# Mutations in a minibinder against YtxJ

The site on the bacillithiol system redox-active protein YtxJ, from Bacillales, posed a mixed chemical problem. Nonpolar proline, isoleucine and tryptophan side chains lay close to serines, histidines and charges of both signs, and polar groups lose their water when a partner covers them.

Target sequence: MSELPLITSEEQWESWLEESRKQPLLLLKHSTQCPISAEAFEAFRAFSGTSQAKSVRMGVVTVIEHRPVSNAIAEQLQVKHESPQALLIKDGKAVWHASHWNVTQESLAQAVAAHT

Starting binder, 69 residues: SILTMIAARKKREAERLVKRAKAMGHDIIDKEDEFKIMMEKFAVSDAYEQRDFLRMMQQIIDTLKRLVA

Here is the predicted structure of the unmutated complex.
Amino acid sequence: MSELPLITSEEQWESWLEESRKQPLLLLKHSTQCPISAEAFEAFRAFSGTSQAKSVRMGVVTVIEHRPVSNAIAEQLQVKHESPQALLIKDGKAVWHASHWNVTQESLAQAVAAHT
Amino acid sequence: SILTMIAARKKREAERLVKRAKAMGHDIIDKEDEFKIMMEKFAVSDAYEQRDFLRMMQQIIDTLKRLVA
């Protein structure tokens, strides 16, 4: 069963942000119980099983359950909160992001290919 | 159109449920955002796509109903 790590605390988020200086981070901000976000989550999970995903560290924030983490991400990366929202992070900065129906397996693959 | 009338009814129902959910202290920011995006896409879509958006709007409405029940 495929497992995507959850980031559930600001301390954990700070560690992931620091790790982005070594390996790019592909992050999904996911709203549980929301249908557009459910589609994005399935695309994110499907992408995580591809060879293209090996170049990035992948993680998920469930934004309703962990609102302080969601707020910290938006503030530190200077990207307006949306959900679903995928972000590709390198060296502590968002180099790409997409929201809502723009989060697809294809767009994730294209983003990773363009920035890794 | 009939689909436009249905969408207007869903919008009014969602607005009532959102008001109640907020009064109860629920965090529904993302549900509001997704519903708004669905309405925006509905307005510029053909009838085939409009039916999908109505279905998704109903999913949010059903979730809001459970929150305020």

Each mutant was made from the current lead, initially the starting binder, and its mutations were carried forward only if it ranked higher. All structures and binding effects were computed, and would need confirming by experiment.

## 1. K31I+Q59T

Binder Lys31, in helix 2, lay against target Cys34, and Gln59, in helix 3, against target Pro35. For K31I+Q59T, the model expected binding to fall.

Ile31 touched target Gln33 and Cys34, but Thr59 only grazed Pro35, and binder Met56 lost contact with target Ile36. Thinner coverage of Pro35 and Ile36 may have been the cost, although neither mutation was tested alone.

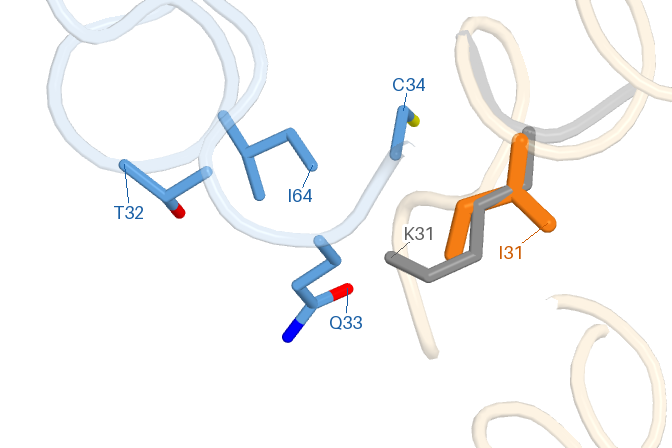
K31I near target Gln33 and Cys34, with the old side chain gray, the new one orange and target residues blue. Here and below, any dashes link polar atoms that lie close in one sampled model; the text goes by what most predictions agree on, which may be fewer bonds.

## 2. F53L

Phe53, in binder helix 3, rested on target Trp101. Introduced into the binder, F53L gave a predicted affinity that was severely compromised.

The mutant could not be placed reliably on the target. Leucine offers an indole less surface than phenylalanine does, which may have mattered in this particular sequence, but no contacts were available to support that reading.

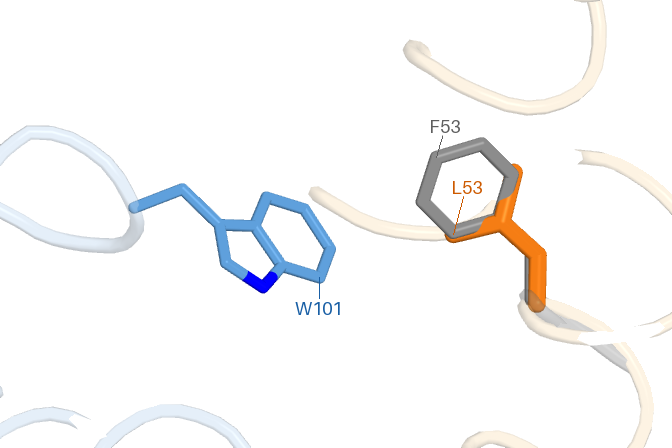
F53L overlaid on the earlier design's pose, beside target Trp101.

## 3. D52R

Asp52, in binder helix 3, made no lasting contact with the target. The D52R mutant's computed affinity increased greatly, and it became the current lead.

Arg52 formed a salt bridge with target Glu39. Elsewhere, binder Asp33 gained packing against target His100, while Lys31 and Gln59 lost theirs against target Cys34 and Pro35, respectively. Replacing a negative charge near Glu39 probably relieved repulsion, so the gain need not have come from the bridge itself.

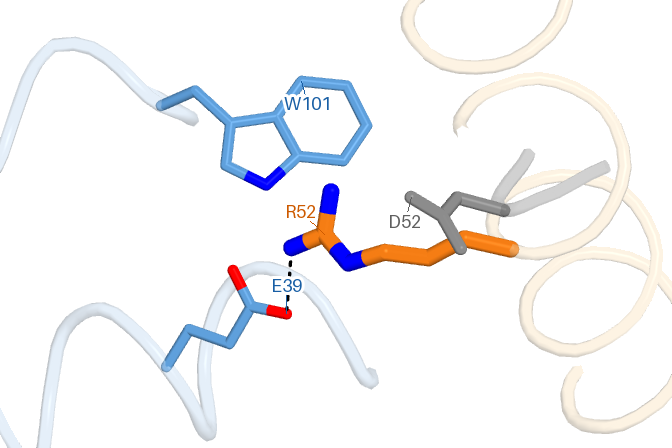
D52R with target Glu39 and Trp101.

## 4. D30T+I60F

Asp30, in binder helix 2, sat against target Ser31 and Ser83, paired with Arg67 and hydrogen-bonded to His81. Binder Ile60, in helix 3, touched target Pro35. Mutant D30T+I60F was predicted to be strongly affinity-lowering.

No dependable binding arrangement emerged. Threonine lacks the charge that complemented Arg67, and phenylalanine may have crowded Pro35, but the two effects could not be separated.

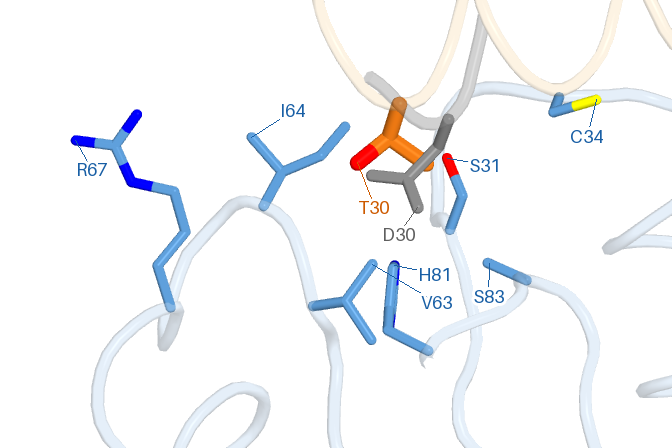
D30T among target Ser31, Arg67, His81 and Ser83.

## 5. F53D

Binder Phe53 still leaned on target Trp101 in the current lead. When F53D was introduced, the prediction was looser binding.

Asp53 found no stable partner, and binder Asp33 stopped packing against target His100. A short carboxylate that prefers water was probably a poor cover for the indole ring.

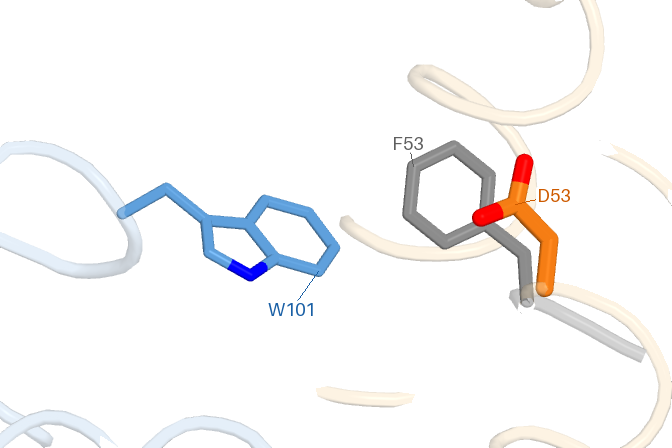
F53D beside target Trp101.

## 6. I28T+F53L

Ile28, in a binder loop, had no persistent target contact, whereas Phe53 met target Trp101. With I28T+F53L in place, the binder was predicted to outperform the current lead, and it took over that role, carrying D52R as well.

Leu53 packed against Trp101, and Thr28 stayed off the target. Binder Ile29 gained contact with target Arg67, and Gln59 returned to target Pro35. Because F53L alone had fared badly in the starting binder, its effect apparently depended on Arg52, Thr28 or both. Thr28 may have adjusted the loop, but its contribution was not isolated.

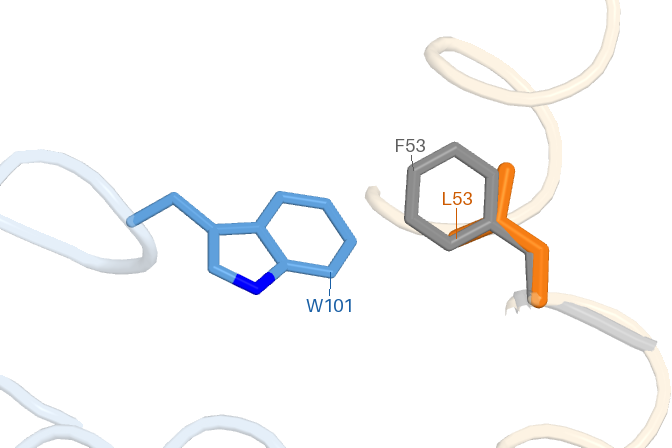
F53L next to target Trp101.

## 7. M38G+M56W

Binder Met38, in helix 2, and Met56, in helix 3, both covered target Pro35 and Ile36, and Met56 also reached Trp101. For M38G+M56W, the model expected binding to fall sharply.

The complex was too uncertain for contacts to be assigned. Glycine removes a side chain and tends to destabilize helices, while tryptophan adds rigid bulk, so either could have spoiled the fit.

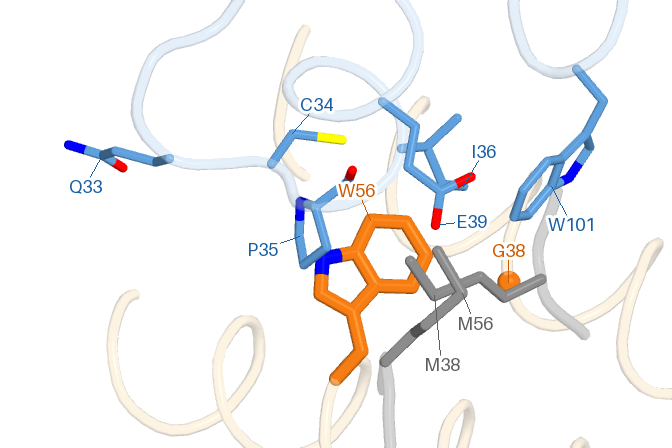
M38G+M56W around target Pro35, Ile36 and Trp101.

## 8. E34K

Glu34, in binder helix 2, lay against target Cys34 and Ile36 and hydrogen-bonded to the backbone of Ile36 and Ser37. E34K gave a modelled affinity that was badly compromised.

The model found no convincing placement for this mutant. Backbone NH groups near the start of a helix commonly welcome a carboxylate, and lysine, which cannot accept their hydrogen bonds, was probably mismatched there.

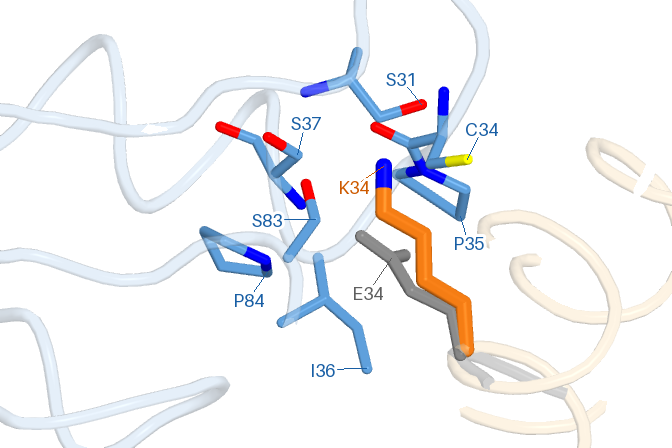
E34K overlaid on the earlier design's pose, near target Cys34, Ile36 and Ser37.

## 9. I60V

Binder Ile60 contacted target Pro35 from helix 3. The I60V mutant's predicted affinity was roughly maintained, and the current lead stood.

Val60 still reached Pro35. Binder Gln59 lost its contact with that proline, while Met38 gained one with target Trp101. The smaller branched side chain seemed sufficient here.

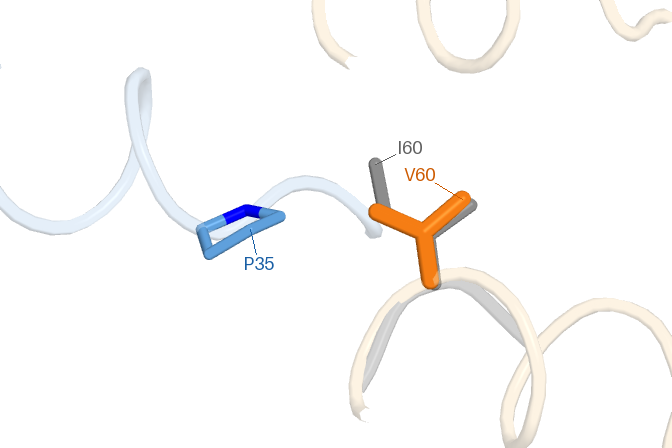
I60V beside target Pro35.

## 10. M38W

Binder Met38 spanned target Pro35 and Ile36. Mutant M38W was computed to be strongly affinity-lowering.

Despite its size, Trp38 held no consistent contact with the target. The rigid ring probably could not settle where the flexible methionine had fitted, so its extra nonpolar surface went unused.

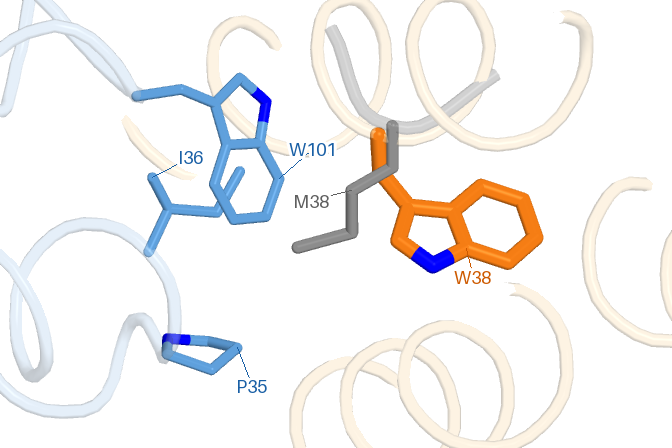
M38W with target Pro35, Ile36 and Trp101.

## 11. E34D+T63V

Binder Glu34 bonded to the backbone of target Ile36 and Ser37, while Thr63, in helix 3, only brushed target Gln33. Introducing E34D+T63V led to much looser predicted binding.

Asp34 still touched target Cys34 and Ile36 but made neither backbone hydrogen bond. Val63 packed against Gln33, and binder Asp30 traded packing for a hydrogen bond at target Ser83. Aspartate, one methylene shorter than glutamate, likely kept the charge without the reach, though a cost from T63V could not be excluded.

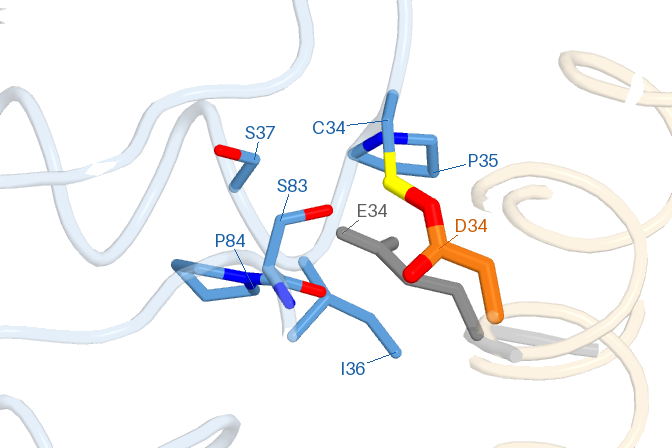
E34D near target Cys34, Ile36 and Ser37.

## 12. D27N+E34Y

Asp27, in a binder loop, formed a salt bridge with target Arg67, and Glu34 held the target backbone at Ile36 and Ser37. With D27N+E34Y in place, the binder was predicted to fall far short of the current lead.

Asn27 scarcely reached Arg67. Tyr34 kept the packing on target Cys34 and Ile36 but hydrogen-bonded to Ser83 instead of the backbone. Binder Ile29 lost contact with Arg67, and Asp30 its packing on target Ser31 and Ser83. Losing either carboxylate could have contributed, as could the bulk of tyrosine.

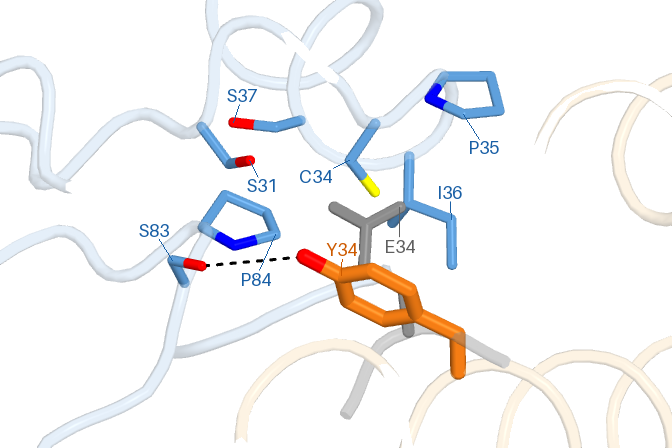
E34Y among target Cys34, Ile36, Ser37 and Ser83.

## 13. I37E

Ile37, in binder helix 2, touched target Ile36, His100 and Trp101. For I37E, the model expected binding to hold, and the mutation was not kept.

Glu37 gave up Ile36 and Trp101 but stayed against His100 and hydrogen-bonded to it. The polar interaction may have offset the lost nonpolar contact.

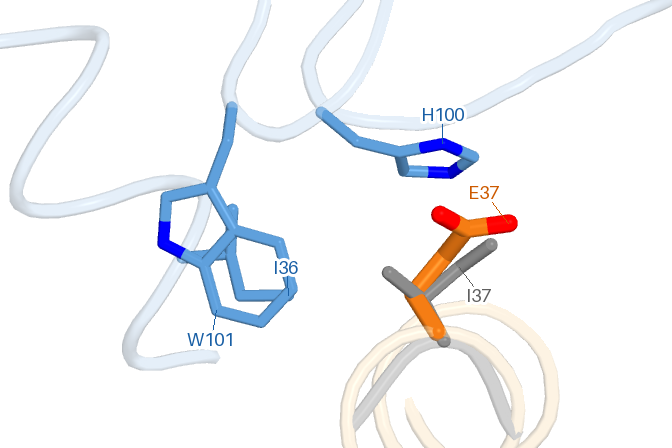
I37E with target Ile36, His100 and Trp101.

## 14. R52K

Binder Arg52 was paired with target Glu39. R52K gave a computed affinity that was essentially conserved, and arginine remained in the current lead.

Lys52 made no regular target contact, so a fixed salt bridge appeared dispensable. This suggested that the benefit over aspartate came mainly from removing the acid or from having a positive charge nearby.

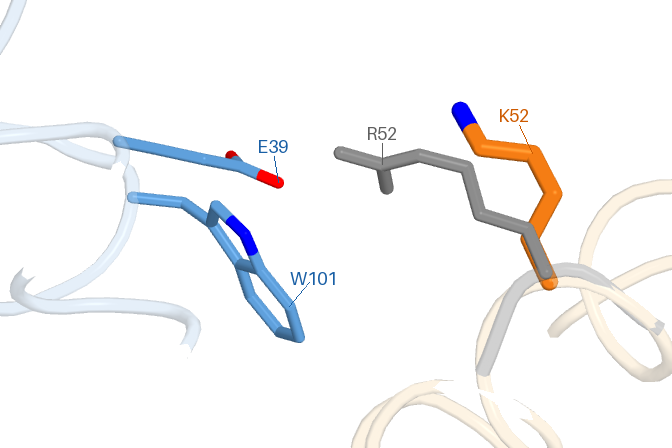
R52K with target Glu39 and Trp101.

## 15. D30L

Binder Asp30 engaged target Arg67 and His81 while lying against Ser31 and Ser83. The D30L mutant's predicted affinity decreased steeply.

Leu30 touched both serines and target Ile64, but the salt bridge and hydrogen bond were gone. Binder Ile29, Asp33 and Lys41 also lost interactions with target Arg67, His100 and Trp101, respectively. Nonpolar packing apparently could not replace a carboxylate among these polar groups.

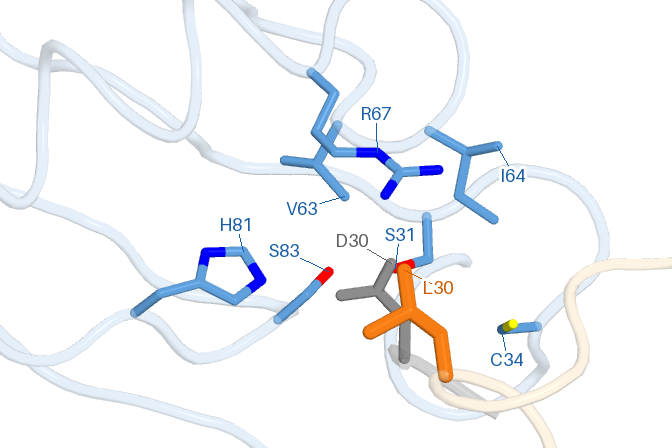
D30L among target Ser31, Ile64, Arg67, His81 and Ser83.

## 16. D30Y

Tyrosine replaced binder Asp30, the partner of target Arg67 and His81. Mutant D30Y was modelled as strongly affinity-lowering.

Tyr30 lay against target Val63, Ile64 and His81 without reproducing either polar bond. Binder Ile29 and Lys31 lost packing on target Arg67 and Gln33, and Asp33 lost its hydrogen bond to target His100. As with leucine, the missing charge and added bulk probably unsettled neighboring contacts.

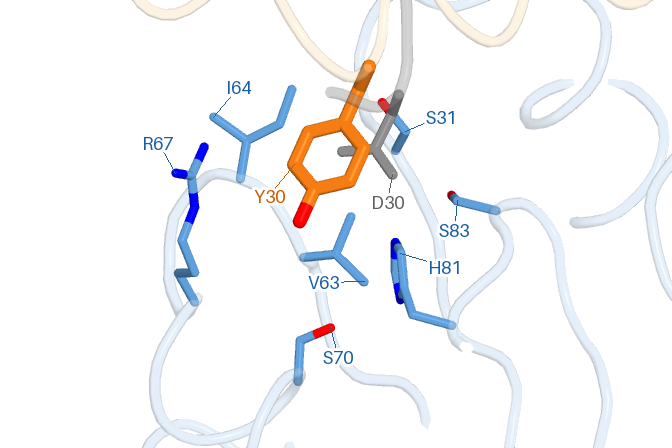
D30Y near target Val63, Ile64, Arg67 and His81.

## 17. Q59V

Binder Gln59 rested against target Pro35. When Q59V was introduced, predicted binding stayed steady, leaving the current lead unchanged.

Val59 preserved the proline contact, which suggested that the glutamine amide was not needed for it.

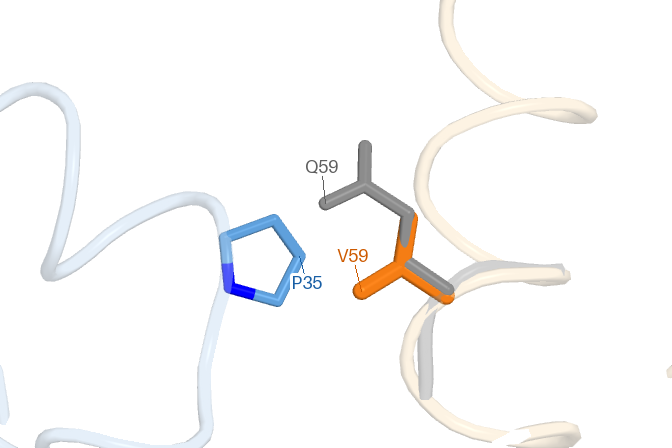
Q59V beside target Pro35.

## 18. I37V+M38I

In binder helix 2, Ile37 met target Ile36, His100 and Trp101, and Met38 covered target Pro35 and Ile36. With I37V+M38I in place, the binder was expected to roughly match the current lead, and neither mutation was carried forward.

Val37 kept the same partners, while Ile38 retained Ile36 and exchanged Pro35 for Trp101. Aliphatic side chains of moderate size seemed able to cover this surface in more than one way.

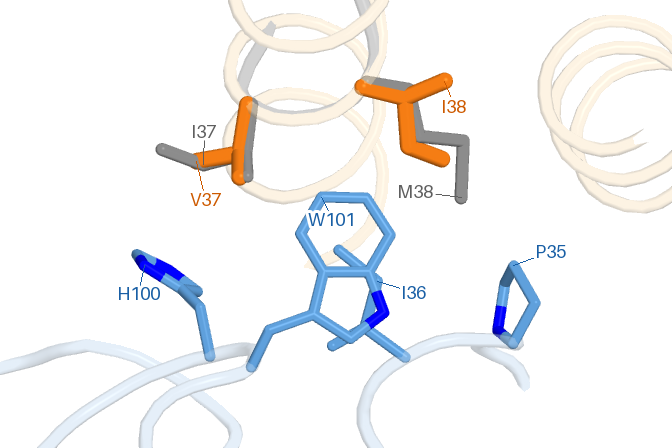
I37V+M38I with target Pro35, Ile36, His100 and Trp101.

## The resulting binder

The best design overall was mutant 6, which carried I28T+D52R+F53L. It ranked far above the starting binder, and its interface was predicted with confidence.

Final sequence: SILTMIAARKKREAERLVKRAKAMGHDTIDKEDEFKIMMEKFAVSDAYEQRRLLRMMQQIIDTLKRLVA

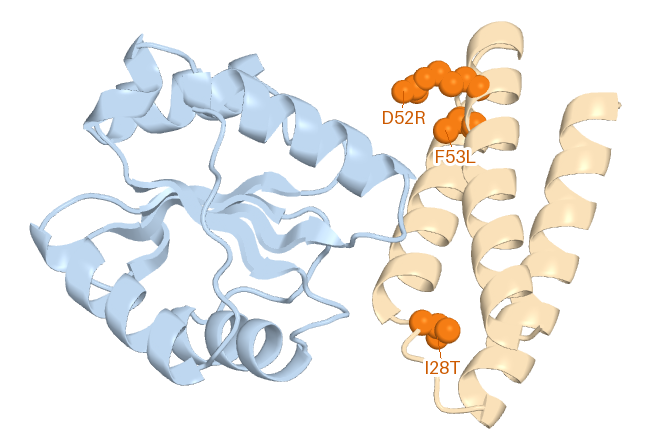
The whole final complex, with the target pale blue, the binder pale orange and the side chains of I28T+D52R+F53L as orange spheres.

## What YtxJ asked of a binder

The predictions most clearly favored two acidic anchors in binder helix 2: Asp30 against target Arg67 and His81, and Glu34 against the target backbone at Ile36 and Ser37. Every mutant that altered either ranked far lower, including the double mutant that kept the charge with Asp34.

Around these anchors, the models favored nonpolar cover for target Pro35, Ile36 and Trp101, supplied by binder Ile37, Met38, Leu53, Met56 and Ile60. Positions 59 and 60 accepted valine, position 37 accepted glutamate, and Val37 with Ile38 was also tolerated. Position 53 suited a hydrophobic residue, although leucine succeeded only alongside Thr28 and Arg52. At position 52, near target Glu39, arginine and lysine served about equally.

The predictions argued against aspartate at binder position 52 or 53, against tryptophan at 38, and above all against trading the carboxylate at 30 or 34 for bulk or opposite charge.